# Side-chain swaps in a nanobody against UPF0102 protein E6J67_15185

Target, the bacterial UPF0102 protein E6J67_15185: MTKARFGALGEEAAAGLLRAGGYRIVARNHRCRLGEVDIIAERGELLVFVEVRTRATSLFGSPEETVDPRKQRRVIAAARDYLAHRGGRGKAARFDVIAVVDGPQGPALTHFENAFDV

Starting nanobody: QVQLVESGGGLVQAGASLRLSCAASGSLDSVRILYMGWYRQAPGKQRELVAAINTDSGSTNYADSVKGRFTISRDRAKNMVYLQMNSLKPEDTAVYYCNFIFKRFPLYFASWGQGTQVTVSS

Modelled complex:
């Protein structure tokens, strides 16, 4: 379906934007019992947990405002699980949102750094 | 709109070489291309990065499975990106997609091509 295909292409575009910014993708779709996170990326001593938000409409709130507290808790839980079991301990952690909207030229993206705190 | 068209795919025997090309056309005014990449997708698998180049720094990124065999390059004047594929293996069989990330202030955009088939027979 177009929506599922857009979601997959949107996530790949988000990964590409991170790579263009000098990040290295270290994990995708990390899941644990209490949560999940779409992309985990690093740059130097910074480890970034990225939620990718895809949208099908032109109706807008700020994308960082659309990641509700429940979703934030799930991303934070997945981040803690990653740090405990996969690596990256000792690095500074940051939580980002990349908003992706379907547009006339393909996916349009905005990267909100440090979108929410623990 | 920026449109991407891949070419250069085909059927070859293992050990052969192919060169893929991707041309960008359309409305390129006020566009800054940040990233050019090649991805591939085999049947039943997810689309994966093959090679990419950051246009500002010139830094390249390759999947481990293609390092030493594939080379990404670009022609800035023609807004083209290339993938030289040497020592091809049956595992390289896939549809290859070109991807650009560009900025048209204040937003970033992604554009994908339609894909070109590469088939490597043993």
């Amino acid at each position: 379906m177009t929506k599922a295909r857009f979601g997959a292409l949107g996530e790949e575009a988000a990964a590409g934007l991170l790579r263009a910014g000098g990040y290295r993708i270290v994990a995708r779709n990390h899941r644990c019992r209490l949560g999940e996170v779409d992309i985990i990326a690093e740059r130097g001593e910074l480890l970034v947990f990225v939620e990718v938000r895809t949208r099908a409409t032109s109706l807008f709130g700020s994308p960082e405002e659309t990641v509700d507290p429940r979703k934030q808790r799930r991303v934070i839980a997945a981040a803690r699980d990653y740090l405990a079991h996969r690596g990256g301990r000792g690095k500074a952690a940051r939580f980002d949102v990349i908003a992706v909207v379907d547009g006339p030229q393909g996916p349009a993206l905005t990267h909100f750094e440090n979108a929410f705190d623990v | 709109q920026v449109q991407l068209v891949e070419s250069g795919g085909g059927l070859v025997q293992a050990g052969a070489s192919l060169r893929l090309s991707c041309a960008a056309s359309g409305s390129l005014d006020s566009v800054r291309i940040l990233y050019m990449g090649w991805y591939r997708q085999a049947p039943g698998k997810q689309r994966e990065l093959v090679a990419a180049i950051n246009t500002d720094s010139g830094s390249t990124n390759y999947a481990d499975s293609v390092k030493g065999r594939f080379t990404i390059s670009r022609d800035r004047a023609k807004n083209m990106v290339y993938l030289q594929m040497n020592s091809l293996k049956p595992e390289d069989t896939a549809v290859y997609y070109c991807n650009f990330i560009f900025k048209r202030f204040p937003l970033y955009f992604a554009s994908w091509g339609q894909g070109t088939q590469v088939t490597v027979s043993s």

The site spans a target helix, from L9 to A20, and a loop and strand, from P104 to T110. Numbering runs sequentially along each chain, not by an antibody scheme. All structures and binding changes here are computed predictions, not observations. Each variant is built on and compared with the reference, the best design so far.

## A110R and S111A

In the binder's CDR3, A110 shares a backbone hydrogen bond with target P107, while S111 has no consistent partner. Would A110R with S111A make a stronger or weaker binder?

Result: Much weaker, by prediction. No reliable bound arrangement emerges. Arginine may crowd the backbone pairing, but the swaps' effects cannot be separated.

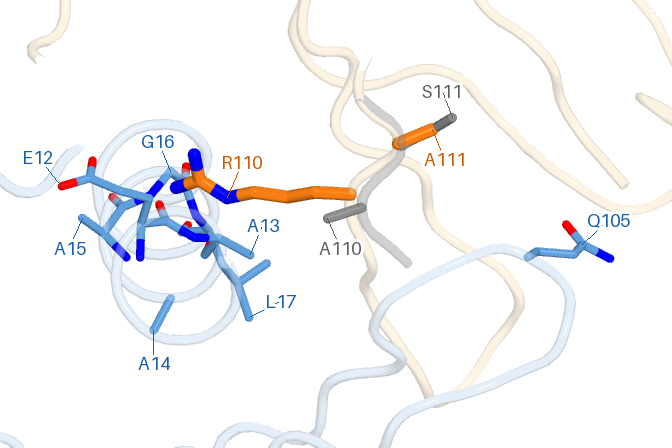
A110R and S111A overlaid on the reference pose near target E12 to L17 and Q105, with old side chains gray, new ones orange and target residues blue. In every panel, a dashed line is a polar contact in that particular model; a bond that most other predictions lack is treated as absent in the text.

## N61L

Binder N61, in CDR2, grazes target R19. Does N61L raise binding?

Result: It does in the model, and this variant becomes the reference. Leucine also only grazes R19, so the contacts leave the gain unexplained.

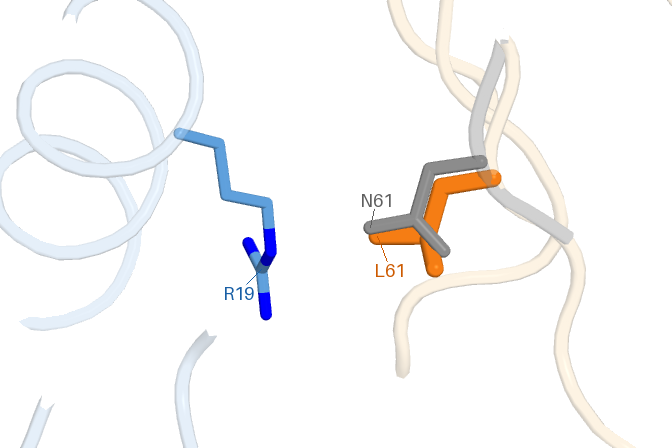
N61L beside target R19.

## Y35E

Binder Y35, in CDR1, lies against target G16, R19 and A20. What is the call on Y35E: keep, cut or indifferent?

Result: Cut; predicted binding falls sharply, and the nanobody's placement becomes uncertain. Glutamate could in principle pair with R19, but probably cannot replace a ring covering the helix's small residues.

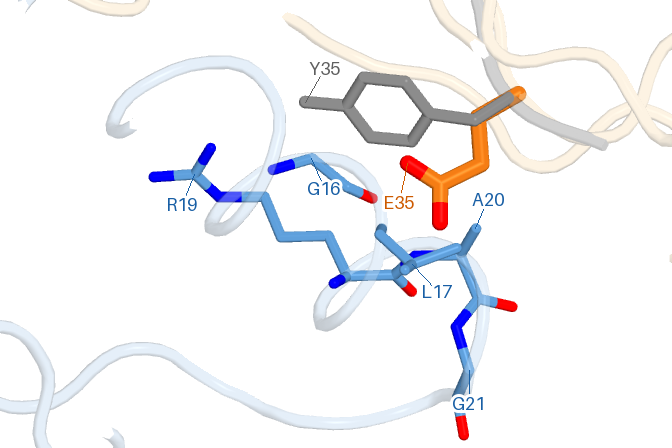
Y35E overlaid on the reference pose near target G16, R19 and A20.

## F102W and F109Y

In the binder's CDR3, F102 has no lasting target contact and F109 rests on target A108. Is the binder stronger or weaker with F102W and F109Y?

Result: Stronger, as computed, and both swaps join N61L in the reference. W102 brushes target Q105, while Y109 stays on A108. The larger tryptophan may reach the target loop better, though either swap could be responsible.

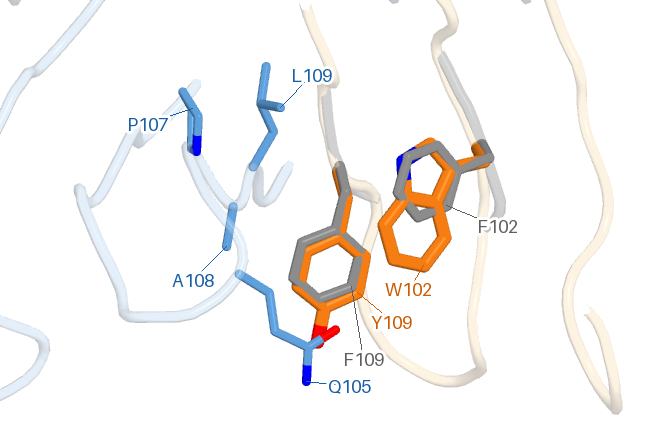
F102W and F109Y near target Q105, P107, A108 and L109.

## L34F and I101W

Binder L34, in CDR1, skims target A20, and binder I101, in CDR3, sits against target G16 and L17. Do L34F and I101W together raise binding?

Result: They don't; predicted binding drops steeply. F34 presses on target A20, and W101 spreads across target G16, L17, A20 and L109. The nanobody shifts, bringing its Y108 against target L109 but taking its Y35 off G16 and R19. The combined bulk may pry apart a good fit.

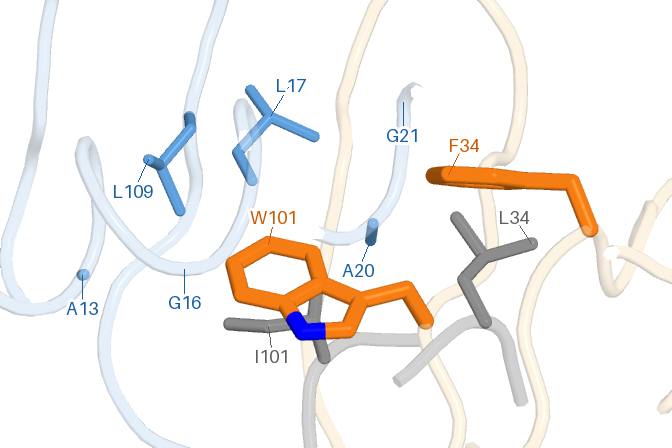
L34F and I101W near target G16, L17, A20 and L109.

## L34K and Y108D

Binder L34 lightly touches target A20. Binder Y108, in CDR3, leans on target L17 and hydrogen-bonds to target L109, backbone to backbone. Keep, cut or indifferent for L34K with Y108D?

Result: Cut; modelled binding is far worse, with no dependable pose. Charges probably suit these nonpolar neighbours poorly, but neither swap can be singled out.

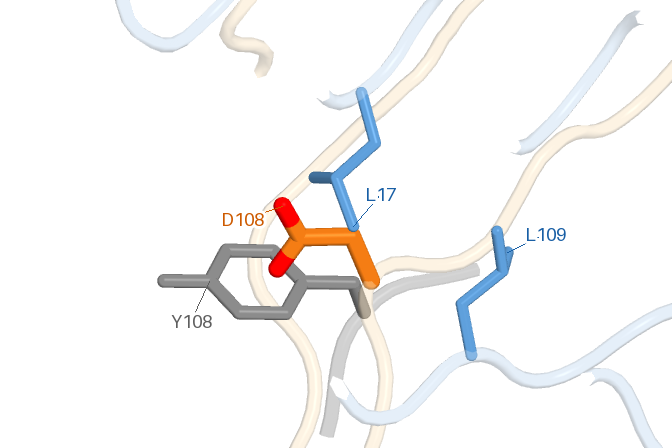
Y108D overlaid on the reference pose near target L17 and L109.

## Y35E on the current reference

Binder Y35 still covers target G16, R19 and A20. With F102W and F109Y present, would Y35E give a stronger or weaker binder?

Result: Far weaker again in the prediction, and the binding geometry is unresolved. The CDR3 swaps apparently cannot make up for losing this ring.

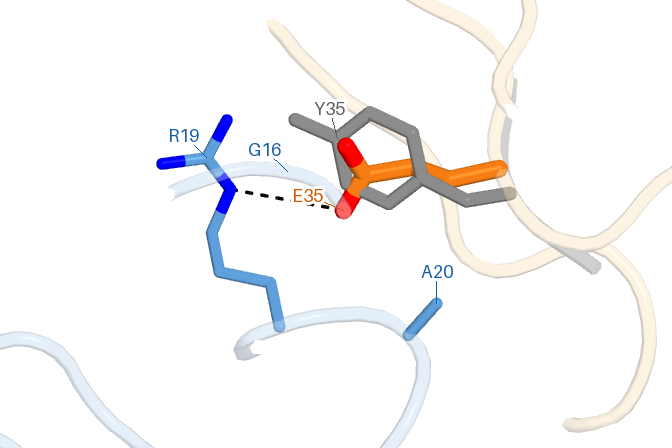
Y35E with target G16, R19 and A20.

## Y108R

Binder Y108 lays its ring on target L17 and pairs its backbone with target L109. Does Y108R raise binding?

Result: It doesn't; expected binding is much lower, and no trustworthy complex emerges. A flexible, charged side chain is probably a poor partner for leucine.

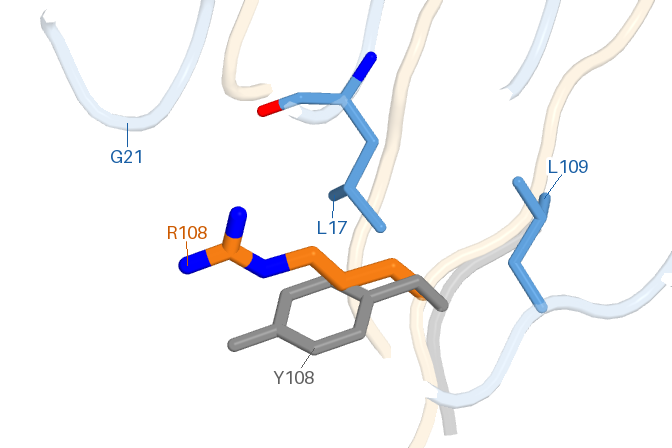
Y108R overlaid on the reference pose near target L17, G21 and L109.

## Y108H

Y108H puts a different aromatic ring where the binder's tyrosine meets target L17 and L109. Keep, cut or indifferent?

Result: Cut; computed binding worsens greatly, and the pose is again uncertain. Histidine is smaller and more polar, suggesting that this position needs a broad hydrophobic face.

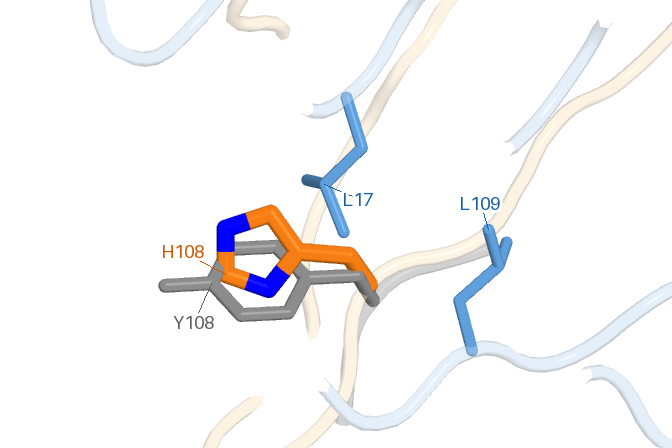
Y108H overlaid on the reference pose near target L17 and L109.

## Y35F

Y35F removes the hydroxyl from the binder ring that covers target G16, R19 and A20. Is the result stronger or weaker?

Result: Weaker, by prediction. F35 holds on to G16 and R19 but no longer rests against A20. The hydroxyl may help seat the ring or supply a polar interaction.

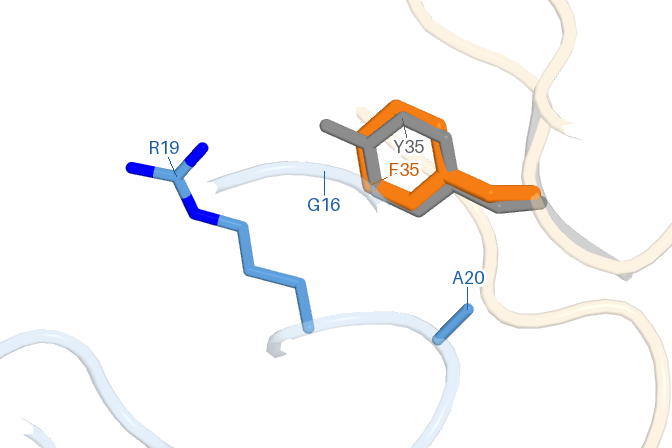
Y35F beside target G16, R19 and A20.

## I101V

I101V trims one carbon from the binder side chain lying on target G16 and L17. Does it raise binding?

Result: It doesn't; modelled binding falls a long way. V101 touches the same residues, and binder Y108 gains packing against target L109, so the contacts do not explain the loss. Isoleucine may simply fill the space more exactly.

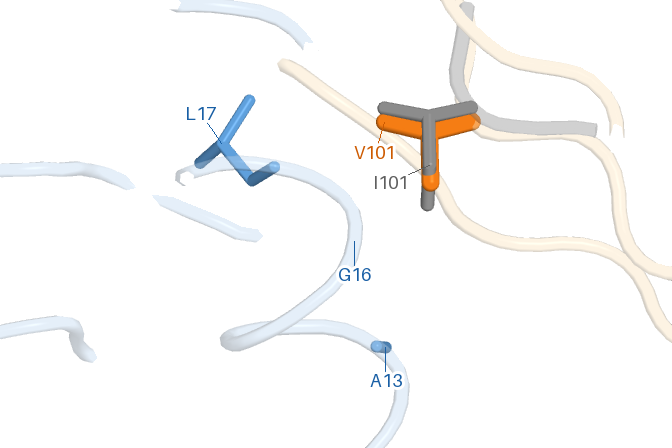
I101V near target A13, G16 and L17.

## Y35W and A110N

Binder Y35 sits over target G16, R19 and A20, and binder A110 pairs with the backbone of target P107. What is the call on Y35W with A110N?

Result: Cut; predicted binding is much poorer, and the nanobody cannot be placed reliably. Both side chains grow, and either might overfill its space.

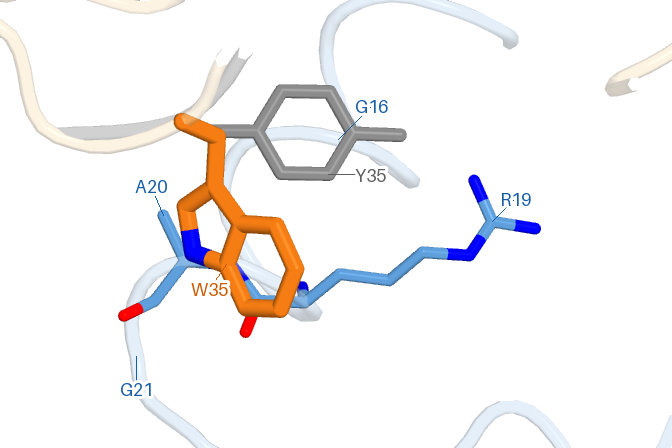
Y35W overlaid on the reference pose near target G16, R19 and A20.

## L34F

Binder L34 makes only glancing contact with target A20. Would L34F alone make a stronger or weaker binder?

Result: Much weaker, as modelled. F34 has no consistent target contact, although binder W102 settles against target Q105 and binder L107 against target F60. Leucine may matter for shaping the binder's own loops. This also means the earlier loss with L34F and I101W cannot be pinned on the tryptophan.

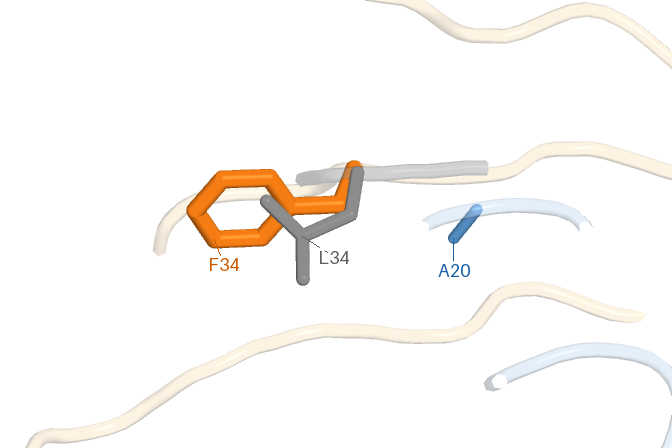
L34F beside target A20.

## L34G

L34G removes the binder side chain that skims target A20. Does that raise binding?

Result: It doesn't; predicted binding declines. G34 still grazes A20, so the contacts offer no explanation. With both a larger and a smaller residue losing ground, a shaping role for leucine is plausible.

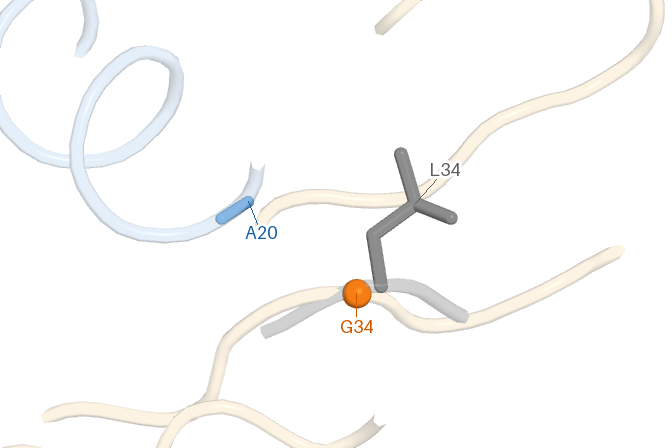
L34G beside target A20.

## R104Q and Y109G

In the binder's CDR3, R104 hydrogen-bonds to target Q105 and Y109 rests on target A108. Keep, cut or indifferent for R104Q with Y109G?

Result: Cut; computed binding worsens sharply, leaving no clear pose. Glycine may loosen the stretch that pairs with the target strand, or glutamine may fall short of Q105.

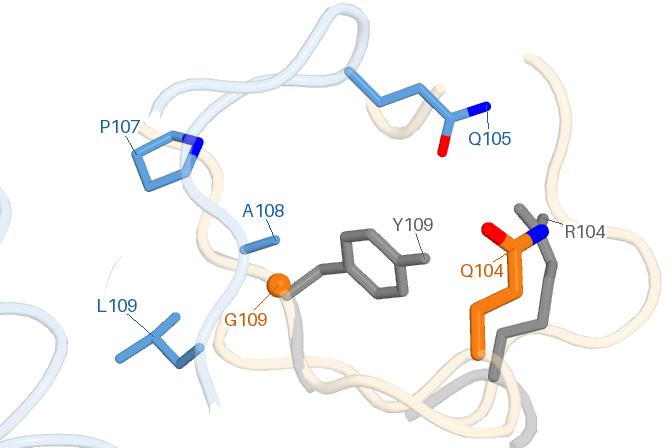
R104Q and Y109G overlaid on the reference pose near target Q105, P107, A108 and L109.

## L107Q

Binder L107, in CDR3, just reaches target L109 and T110. Would L107Q make a stronger or weaker binder?

Result: Stronger, by prediction, and it becomes the reference. Q107 lies against target A108 and hydrogen-bonds to the backbone of target L109, while binder I101 and Y108 gain packing against that same leucine. The amide probably suits the polar backbone of the strand's edge, to which a leucine side chain cannot hydrogen-bond.

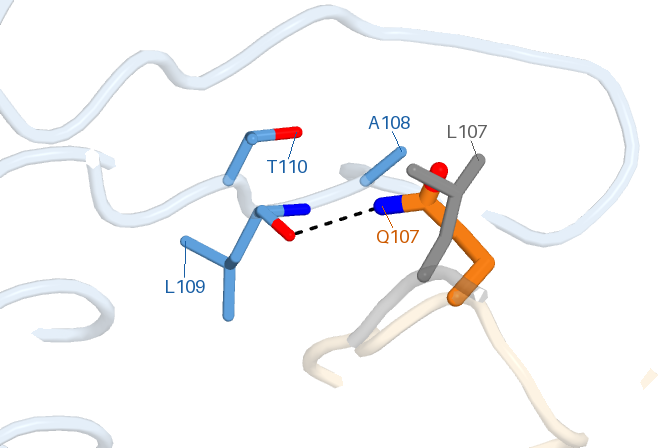
L107Q near target A108, L109 and T110.

## The final design

The best design carries N61L, F102W, L107Q and F109Y. It is predicted to bind far better than the starting nanobody, and its interface is modelled with confidence.

Final nanobody: QVQLVESGGGLVQAGASLRLSCAASGSLDSVRILYMGWYRQAPGKQRELVAAINTDSGSTLYADSVKGRFTISRDRAKNMVYLQMNSLKPEDTAVYYCNFIWKRFPQYYASWGQGTQVTVSS

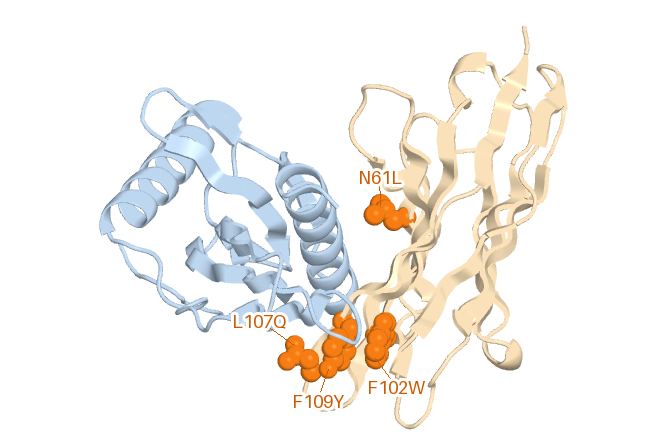
The whole final complex, with the target pale blue, the binder pale orange and side chains that differ from the start as orange spheres.

## What does this target want from a binder?

Along the target helix, the predictions favor closely fitted, uncharged side chains. Binder Y35 covers target G16, R19 and A20 and, in the final model, hydrogen-bonds to R19. Binder I101 fits among target A13, G16, L17 and L109. Leucine is favored at binder position 61, which ends up against target R19, and at position 34, despite its scant contact.

Along the target strand and loop, they favor hydrogen bonds flanked by aromatic rings. Binder Y108 and A110 pair with the target backbone, Q107 bonds to it through its side chain, and R104 bonds to target Q105. The ring of binder Y108 covers target L17 and L109, while binder W102 and Y109, supported only as a pair, rest on target Q105.

The predictions argue against charge at binder positions 35 and 108, and against even modest swaps such as Y35F, I101V, Y108H and L34F. Larger residues at binder position 110 and glycine at 109 are suspect, though each appears only alongside another swap. Added contact alone is a poor guide, since several variants gain contacts and still lose predicted binding.